Side-chain changes in a nanobody against a Corallococcus DUF1579 protein

The surface that this nanobody covered on its target, a DUF1579 domain-containing protein from Corallococcus, was a patch of strands and loops, rich in aromatic side chains and dotted with charged ones. The nanobody met it with both its framework and its complementarity-determining regions (CDRs).

Target sequence: MSQERLQQSLSAGPHHLLSRLVGTWEGVARTWFQPDKLEDESPISGTFRSVLDGRYVVHEYTSAMGGKPLSGIATLGYHLDGRQFTLSWVDTFHVGTDIMSLLGEPGVSDSISVTGSYYTGEQTPRWGWRVDIEVAGPDALVITHFNIEPGAEPQKAIEIQYKRRG

Starting nanobody sequence: EVQLLESGGGLVQPGGSLRLSCAASGFTVSDYMMSWVRQAPGKGPEWVSGIDEYDGNTYYAASVKGRFTISRDNSKNTLYLQMNSLRAEDTAVYYCARGHRGISLMGLRPRGQGTLVTVSS

Computed backbone of the complex, before any changes:
Amino acid sequence: MSQERLQQSLSAGPHHLLSRLVGTWEGVARTWFQPDKLEDESPISGTFRSVLDGRYVVHEYTSAMGGKPLSGIATLGYHLDGRQFTLSWVDTFHVGTDIMSLLGEPGVSDSISVTGSYYTGEQTPRWGWRVDIEVAGPDALVITHFNIEPGAEPQKAIEIQYKRRG
Amino acid sequence: EVQLLESGGGLVQPGGSLRLSCAASGFTVSDYMMSWVRQAPGKGPEWVSGIDEYDGNTYYAASVKGRFTISRDNSKNTLYLQMNSLRAEDTAVYYCARGHRGISLMGLRPRGQGTLVTVSS
Repeated sequence: MSQERLQQSLSAGPHHLLSRLVGTWEGVARTWFQPDKLEDESPISGTFRSVLDGRYVVHEYTSAMGGKPLSGIATLGYHLDGRQFTLSWVDTFHVGTDIMSLLGEPGVSDSISVTGSYYTGEQTPRWGWRVDIEVAGPDALVITHFNIEPGAEPQKAIEIQYKRRG
Repeated sequence: EVQLLESGGGLVQPGGSLRLSCAASGFTVSDYMMSWVRQAPGKGPEWVSGIDEYDGNTYYAASVKGRFTISRDNSKNTLYLQMNSLRAEDTAVYYCARGHRGISLMGLRPRGQGTLVTVSS
């Protein structure tokens, strides 16, 4: 079971989709704190590395916010038994000292959509967060983050437009 | 009970200065990312400036960078906005806003009544 299921996923399934992210990427990160007002547009540079025999890819990146450096790490996988993509995310500006965990069922090909939540303080409800990753071509990725107040529509918060460099 | 009380607004001529204050109770301002948000008549809210709870890094909207300075006085549990070189476009009700504890993701909401700043010749 496990060798056949994982090998099928690596060759043509969700782990294969993860493998298509691997490489060195450069682009632009755009940040909104509110609808309709672009707050920051900064260069971003990152890598996606395949680890643990293709079970995960790790995105490591550097960018900026307001001219101040930021950096982050995200680990992406696919849980075969649970049939969900998984993502854990840390970032010096957007996540602080927490680790955000996100999950999502597979959807259309060439895309990954995962949703989680984050701590907002004692006696306050957690808010939602969604990350969409679109393989827009062999050398193009679009990564979009949405902030989700409880009971409200998702609000675009970050958009990364990557081009492959290697 | 979390309360935020803004003050220091008023009528000022273009090129003038004002200092806004936000007195906080029910929480410690240095534990949260704190921000100033403004709302001009007939417009949606606009984030102006923030100060984070980790290193005290300050952030500014492009429209105010170089003219406004955010700061806090932890002994008074108070947030400030020093506004210099004011322009007519700065006319708005100004609110302080508390972010989420331990994270800089922007889900800020005004919590007080605000203080009106009018820049008019």

All structures and outcomes came from comparing predicted complexes, and none was measured. Residues are numbered sequentially along each chain, without an antibody numbering scheme. Each mutant was made from, and compared with, the best design so far, called the baseline.

1. N57E changed the binder's CDR2 residue Asn57, which only grazed target Lys68. Modeling suggested that the binder retained about the same affinity. Glu57 formed a salt bridge with Lys68, while binder His100 lost contact with target Tyr118. The new charge pair may have repaid little more than the cost of shedding water. The change was not kept.

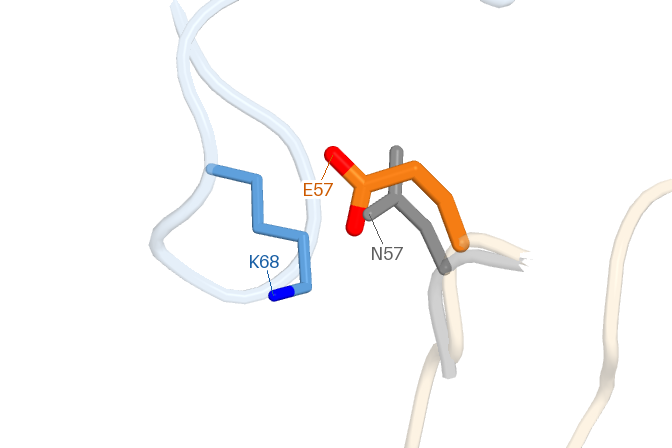
N57E beside target Lys68, with the old side chain in gray, the new one in orange and the target in blue. Dashes in these pictures mark polar contacts in a single prediction; the discussion ignores those that don't recur across predictions.

2. Y54L/S104Q replaced Tyr54 in CDR2, which lay against target Gly96 and Thr97, and Ser104 in CDR3, which touched target Phe93. With both swapped in, the nanobody ended up a stronger predicted binder and became the baseline. Leu54 kept the same partners, and Gln104 reached target Asn147. Binder Arg101 and Met106 also picked up target Gly96 and Trp127, respectively. This comparison alone could not divide the credit.

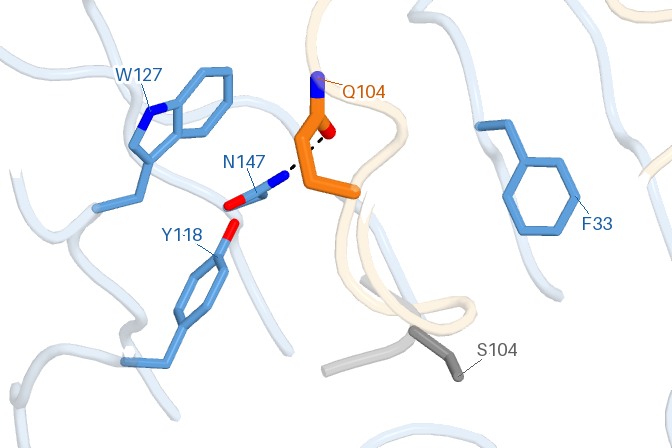
S104Q among target Phe33, Tyr118, Trp127 and Asn147, with the old binder laid onto the new pose.

3. L108Y put an aromatic ring in place of CDR3's Leu108, which rested against target Gln34. In predicted standing, the mutant roughly matched the baseline, which stayed in place. Tyr108 found no lasting partner, suggesting that the leucine's contact had contributed little.

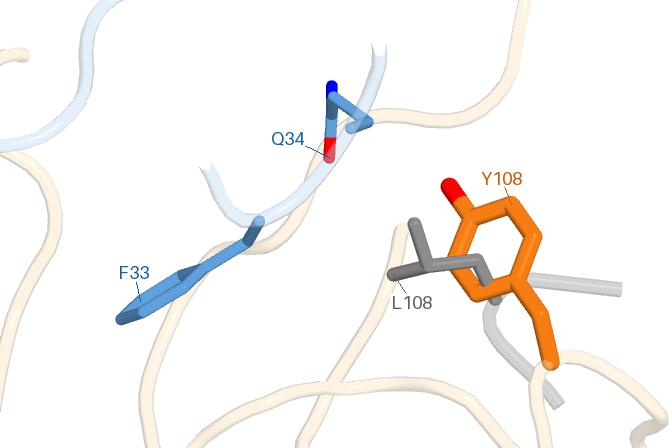
L108Y near target Phe33 and Gln34.

4. M33W enlarged the binder's Met33, a CDR1 residue that only brushed target Phe93. When it was introduced into the baseline, predicted binding improved. Trp33 packed against Phe93, probably because its broad, rigid ring covered that loop residue better than a slender methionine could. This mutant became the baseline.

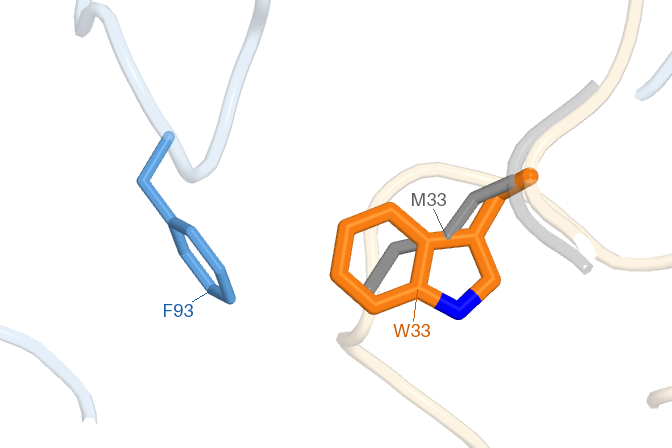
M33W beside target Phe93.

5. R101L/M106R altered two CDR3 residues: Arg101, which hydrogen-bonded to the backbone of target Thr92 and Phe93, and Met106, which skimmed target Trp127 and Glu149. Judged against the baseline, the mutant's modelled hold was far looser, and it was dropped. Leu101 touched target Gly96. Arg106 bonded to the target backbone at Trp32, Gln155 and Lys156 and lay against Phe33, Asn147, Gln155 and Ala157, while binder Gln104 lost Asn147. Losing Arg101's bonds or confining a charge at 106 may have outweighed the added contacts.

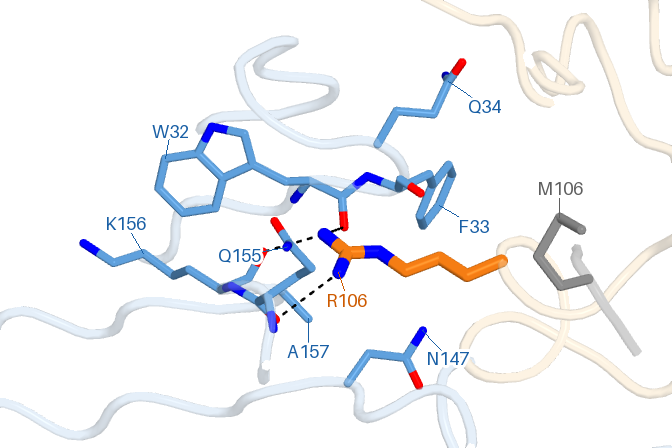
M106R with target Trp32, Phe33, Asn147 and Gln155 to Ala157, with the old binder overlaid on the new pose.

6. L54Y restored the starting tyrosine at the binder's Leu54, which sat against target Gly96 and Thr97. In silico, the change lowered affinity, so leucine stayed. Tyr54 kept both contacts and added a hydrogen bond to Thr97, but binder Gln104 lost target Asn147. In this background the smaller aliphatic side chain apparently suited the loop better, which suggested that Y54L had contributed to the gain in mutant 2.

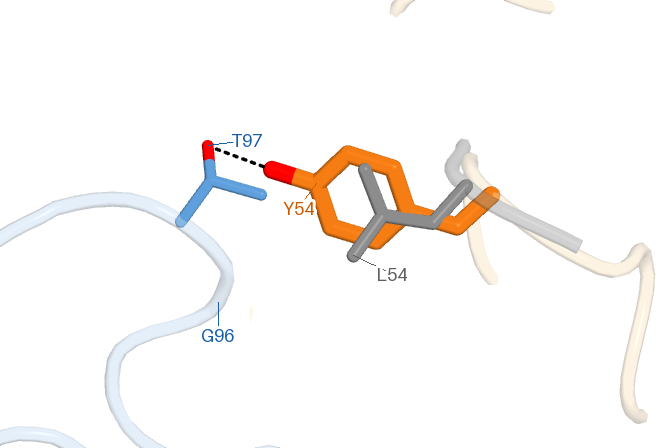
L54Y next to target Gly96 and Thr97.

7. Y59D placed a short acidic side chain at CDR2's Tyr59, which packed against target Met65, Lys68 and Phe93. Modeling suggested that the binder lost a great deal of affinity, and the baseline stood. The mutant could not be placed reliably on the target, so its contacts were unknown. A carboxylate was probably a poor substitute for a ring on this largely nonpolar patch, even with a lysine nearby.

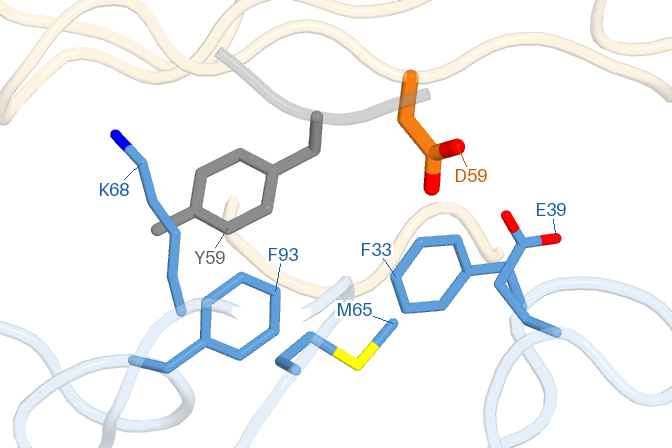
Y59D with target Phe33, Glu39, Met65, Lys68 and Phe93.

8. Y32N shortened the binder's Tyr32, a CDR1 residue lying against target Gly121. With asparagine swapped in, the nanobody ended up a weaker predicted binder, and tyrosine was retained. Asn32 made no persistent contact. Glycine leaves its backbone open to a flat ring, and asparagine probably lacked the reach to cover it.

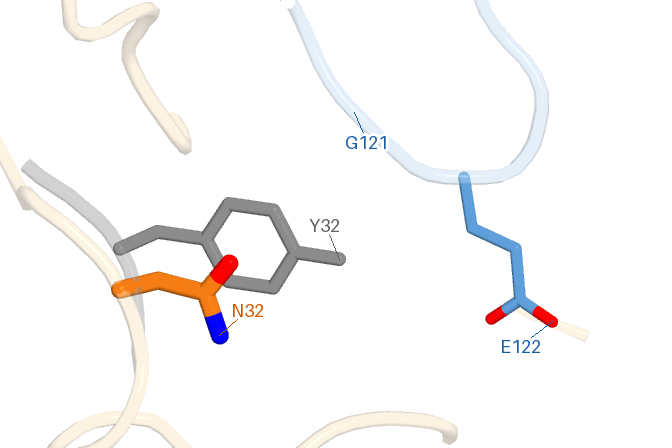
Y32N near target Gly121 and Glu122.

9. L105Y changed CDR3's Leu105, which both packed against target Phe33 and shared a backbone hydrogen bond with it. The mutant's computed standing was about level with the baseline, and it was not adopted. Tyr105 touched target Phe33, Trp127 and Asn147 without that bond, and binder Leu108 gained target Gln34. Binder His100 and Gln104 lost target Tyr118 and Asn147, respectively, so gains and losses may have cancelled.

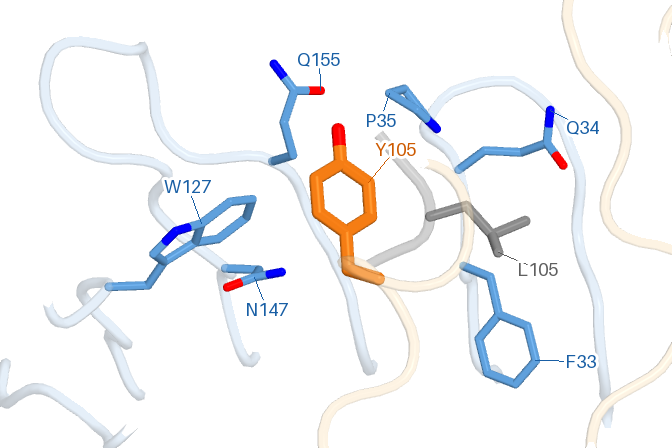
L105Y among target Phe33, Gln34, Trp127 and Asn147.

10. M106L put a branched side chain at CDR3's Met106, which had only light contact with target Trp127 and Glu149. When it was introduced, predicted binding held steady, and methionine stayed. Leu106 touched target Gln34 and formed a backbone hydrogen bond with target Phe33, while binder Gln104 lost target Asn147. The two similarly sized nonpolar residues seemed about equally acceptable here.

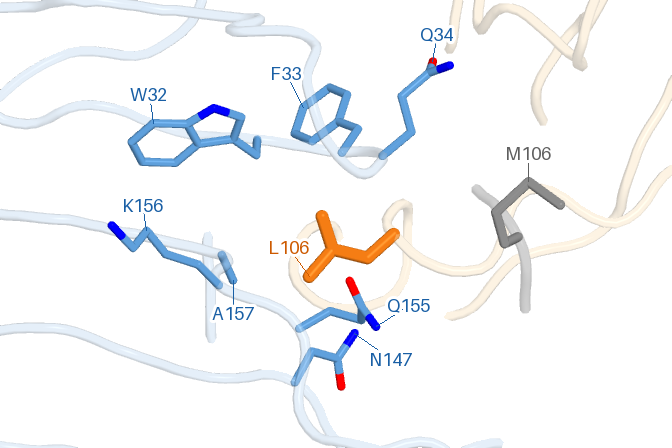
M106L near target Phe33, Gln34 and Asn147, with the old binder superimposed on the new pose.

11. Y59F/I103V trimmed two binder residues: Tyr59, against target Met65, Lys68 and Phe93, and CDR3's Ile103, against target His94 and Trp129. Judged against the baseline, the predicted hold was looser, and neither change was kept. Phe59 retained the tyrosine's partners, whereas Val103 kept Trp129 but traded His94 for target Tyr118. Binder Arg101 also lost its bond to the backbone of target Thr92. The missing hydroxyl, the shorter reach at 103, or both could have been responsible.

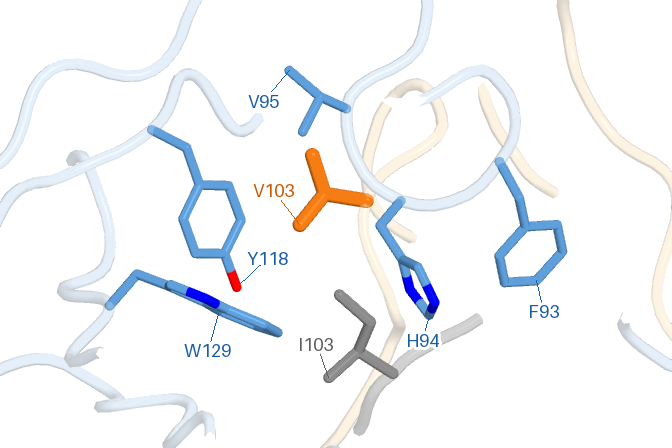
I103V among target Phe93, His94, Tyr118 and Trp129.

12. E53P/D55N/R101N/I103L spanned CDR2 and CDR3. The binder's Glu53 and Asp55 had no stable target partners, Arg101 bonded to the backbone of target Thr92 and Phe93, and Ile103 touched target His94 and Trp129. In silico, the set raised affinity, and it became the baseline. The binder shifted its pose: Leu103 nestled against target Trp89, His94, Tyr118 and Trp129 and paired backbones with His94, while Asn101 bonded to the backbone of target Tyr119. Pro53 and Asn55 still lacked partners. Binder Gly102 gained backbone bonds with target Phe93 and His94, and binder Ser63 a bond to target Lys37, though binder His100 and Gln104 lost target Tyr118 and Asn147. Better seating of CDR3 was a plausible reason, but no single change could be credited.

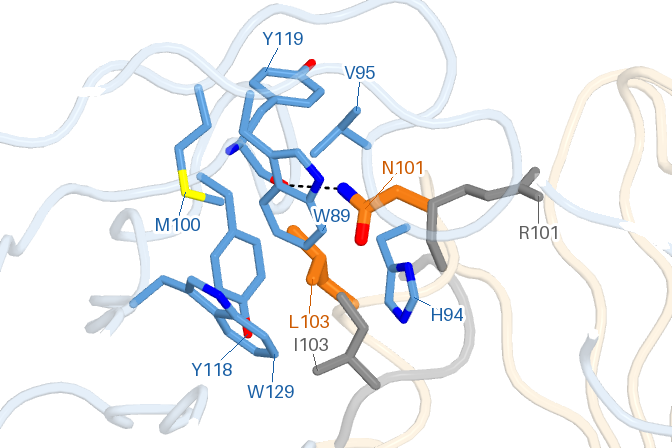
I103L and R101N among target Trp89, His94, Tyr118, Tyr119 and Trp129.

13. L54Y/G102A changed the binder's Leu54, against target Gly96 and Thr97, and its Gly102, whose backbone bonded to target Phe93 and His94. Modeling suggested that affinity stayed about the same, and the baseline was kept. Tyr54 held the same partners, and Ala102 packed against Phe93 and His94 but bonded only to His94. Framework Ser63 and Lys65 lost their bonds to target Lys37 and Gly66. Since L54Y alone had been unfavorable, either alanine compensated or the shifted pose tolerated tyrosine better.

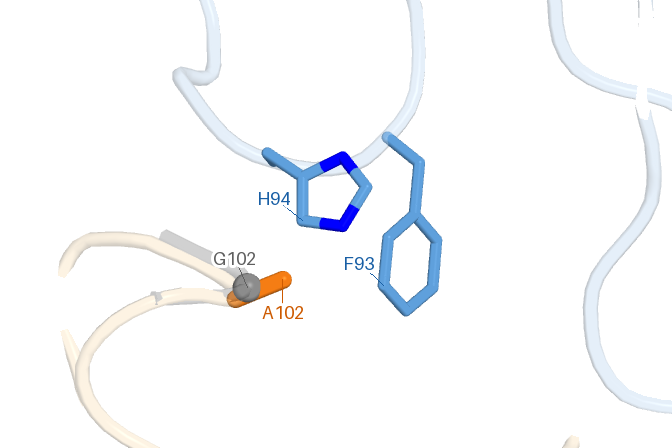
G102A beside target Phe93 and His94.

14. H100R/L103A/L105V/M106G reworked CDR3. His100 had lain along target Tyr119, Thr120 and Gly121, and Leu103 in the aromatic cluster around target His94. Leu105 had touched target Phe33 and Phe93, and Met106 target Phe33, Trp129 and Ala157. With these swapped in, the nanobody ended up a far weaker predicted binder and was set aside. Arg100 kept the histidine's partners, but Ala103 retained only Trp129, adding a backbone bond to target Asn147. Val105 kept only Phe33, which Gly106 scarcely reached. Hydrogen bonds from binder Lys65, Asn101 and Gly102 were also lost. The combined loss of nonpolar bulk was the likeliest cause.

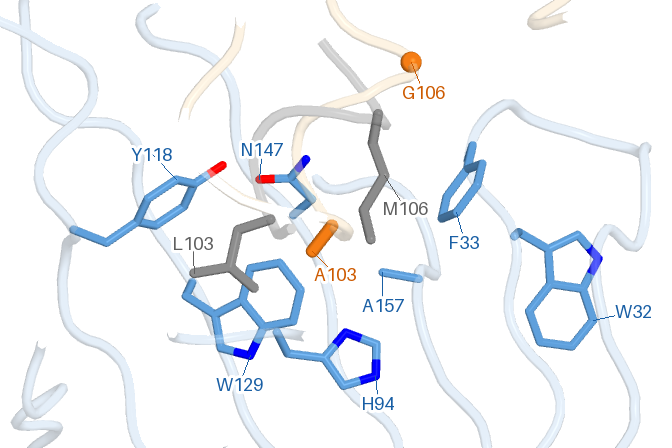
L103A and M106G among target Phe33, His94, Tyr118, Trp129 and Ala157.

15. H100G removed the side chain of the binder's His100, which rested along target Tyr119, Thr120 and Gly121. The mutant underperformed the baseline in the prediction and was not kept. Gly100 only grazed Tyr119 and Thr120, and the pose moved. Binder Leu103 gained target Phe93, but binder Ser63, Lys65 and Asn101 lost their hydrogen bonds. The histidine probably braced CDR3 against this loop in a way that flexible glycine could not.

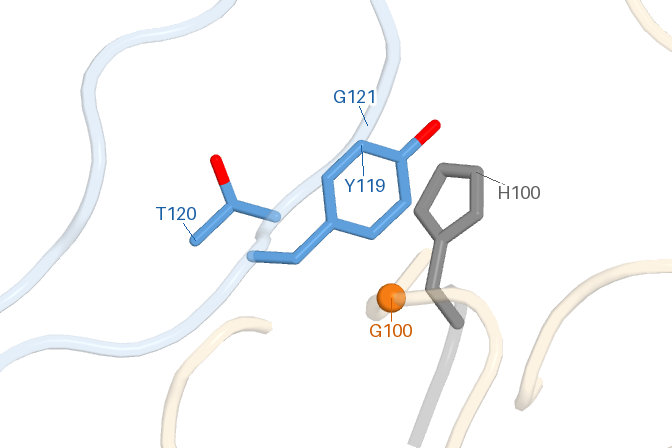
H100G beside target Tyr119, Thr120 and Gly121.

The best design overall was mutant 12, which carried M33W/E53P/Y54L/D55N/R101N/I103L/S104Q relative to the start. Its predicted binding was far better than the starting nanobody's, and its interface was modelled with confidence.

Final sequence: EVQLLESGGGLVQPGGSLRLSCAASGFTVSDYWMSWVRQAPGKGPEWVSGIDPLNGNTYYAASVKGRFTISRDNSKNTLYLQMNSLRAEDTAVYYCARGHNGLQLMGLRPRGQGTLVTVSS

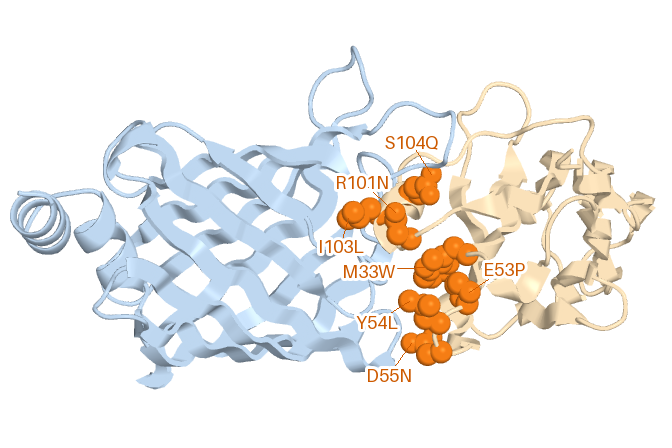
The whole final complex, with the target in pale blue, the binder in pale orange and the side chains that differ from the start as orange spheres.

Against this target, the predictions favored rings at four binder positions: Trp33 on target Phe93, Tyr59 on target Met65, Lys68 and Phe93, Tyr32 on target Gly121, and His100 along target Tyr119 to Gly121. They also favored nonpolar bulk in CDR3, with Leu103 in the target's aromatic cluster and Leu105 and Met106 around target Phe33, although that evidence came from combined changes. Binder Asn101 and Gly102 supplied hydrogen bonds to the target backbone, and leucine was the safer choice at 54. The binder's Trp47 packing and its Glu46 and Arg109 salt bridges were present at both start and finish but went untested.

The predictions disfavored replacing the binder's rings at 32, 59 or 100 with small residues, above all aspartate at 59, as well as the sets that trimmed several contacting side chains or paired Leu101 with Arg106. An added salt bridge or hydrogen bond was not enough by itself. The favored binder covered the target's aromatic residues closely while keeping CDR3 bonded to the backbone of its loops.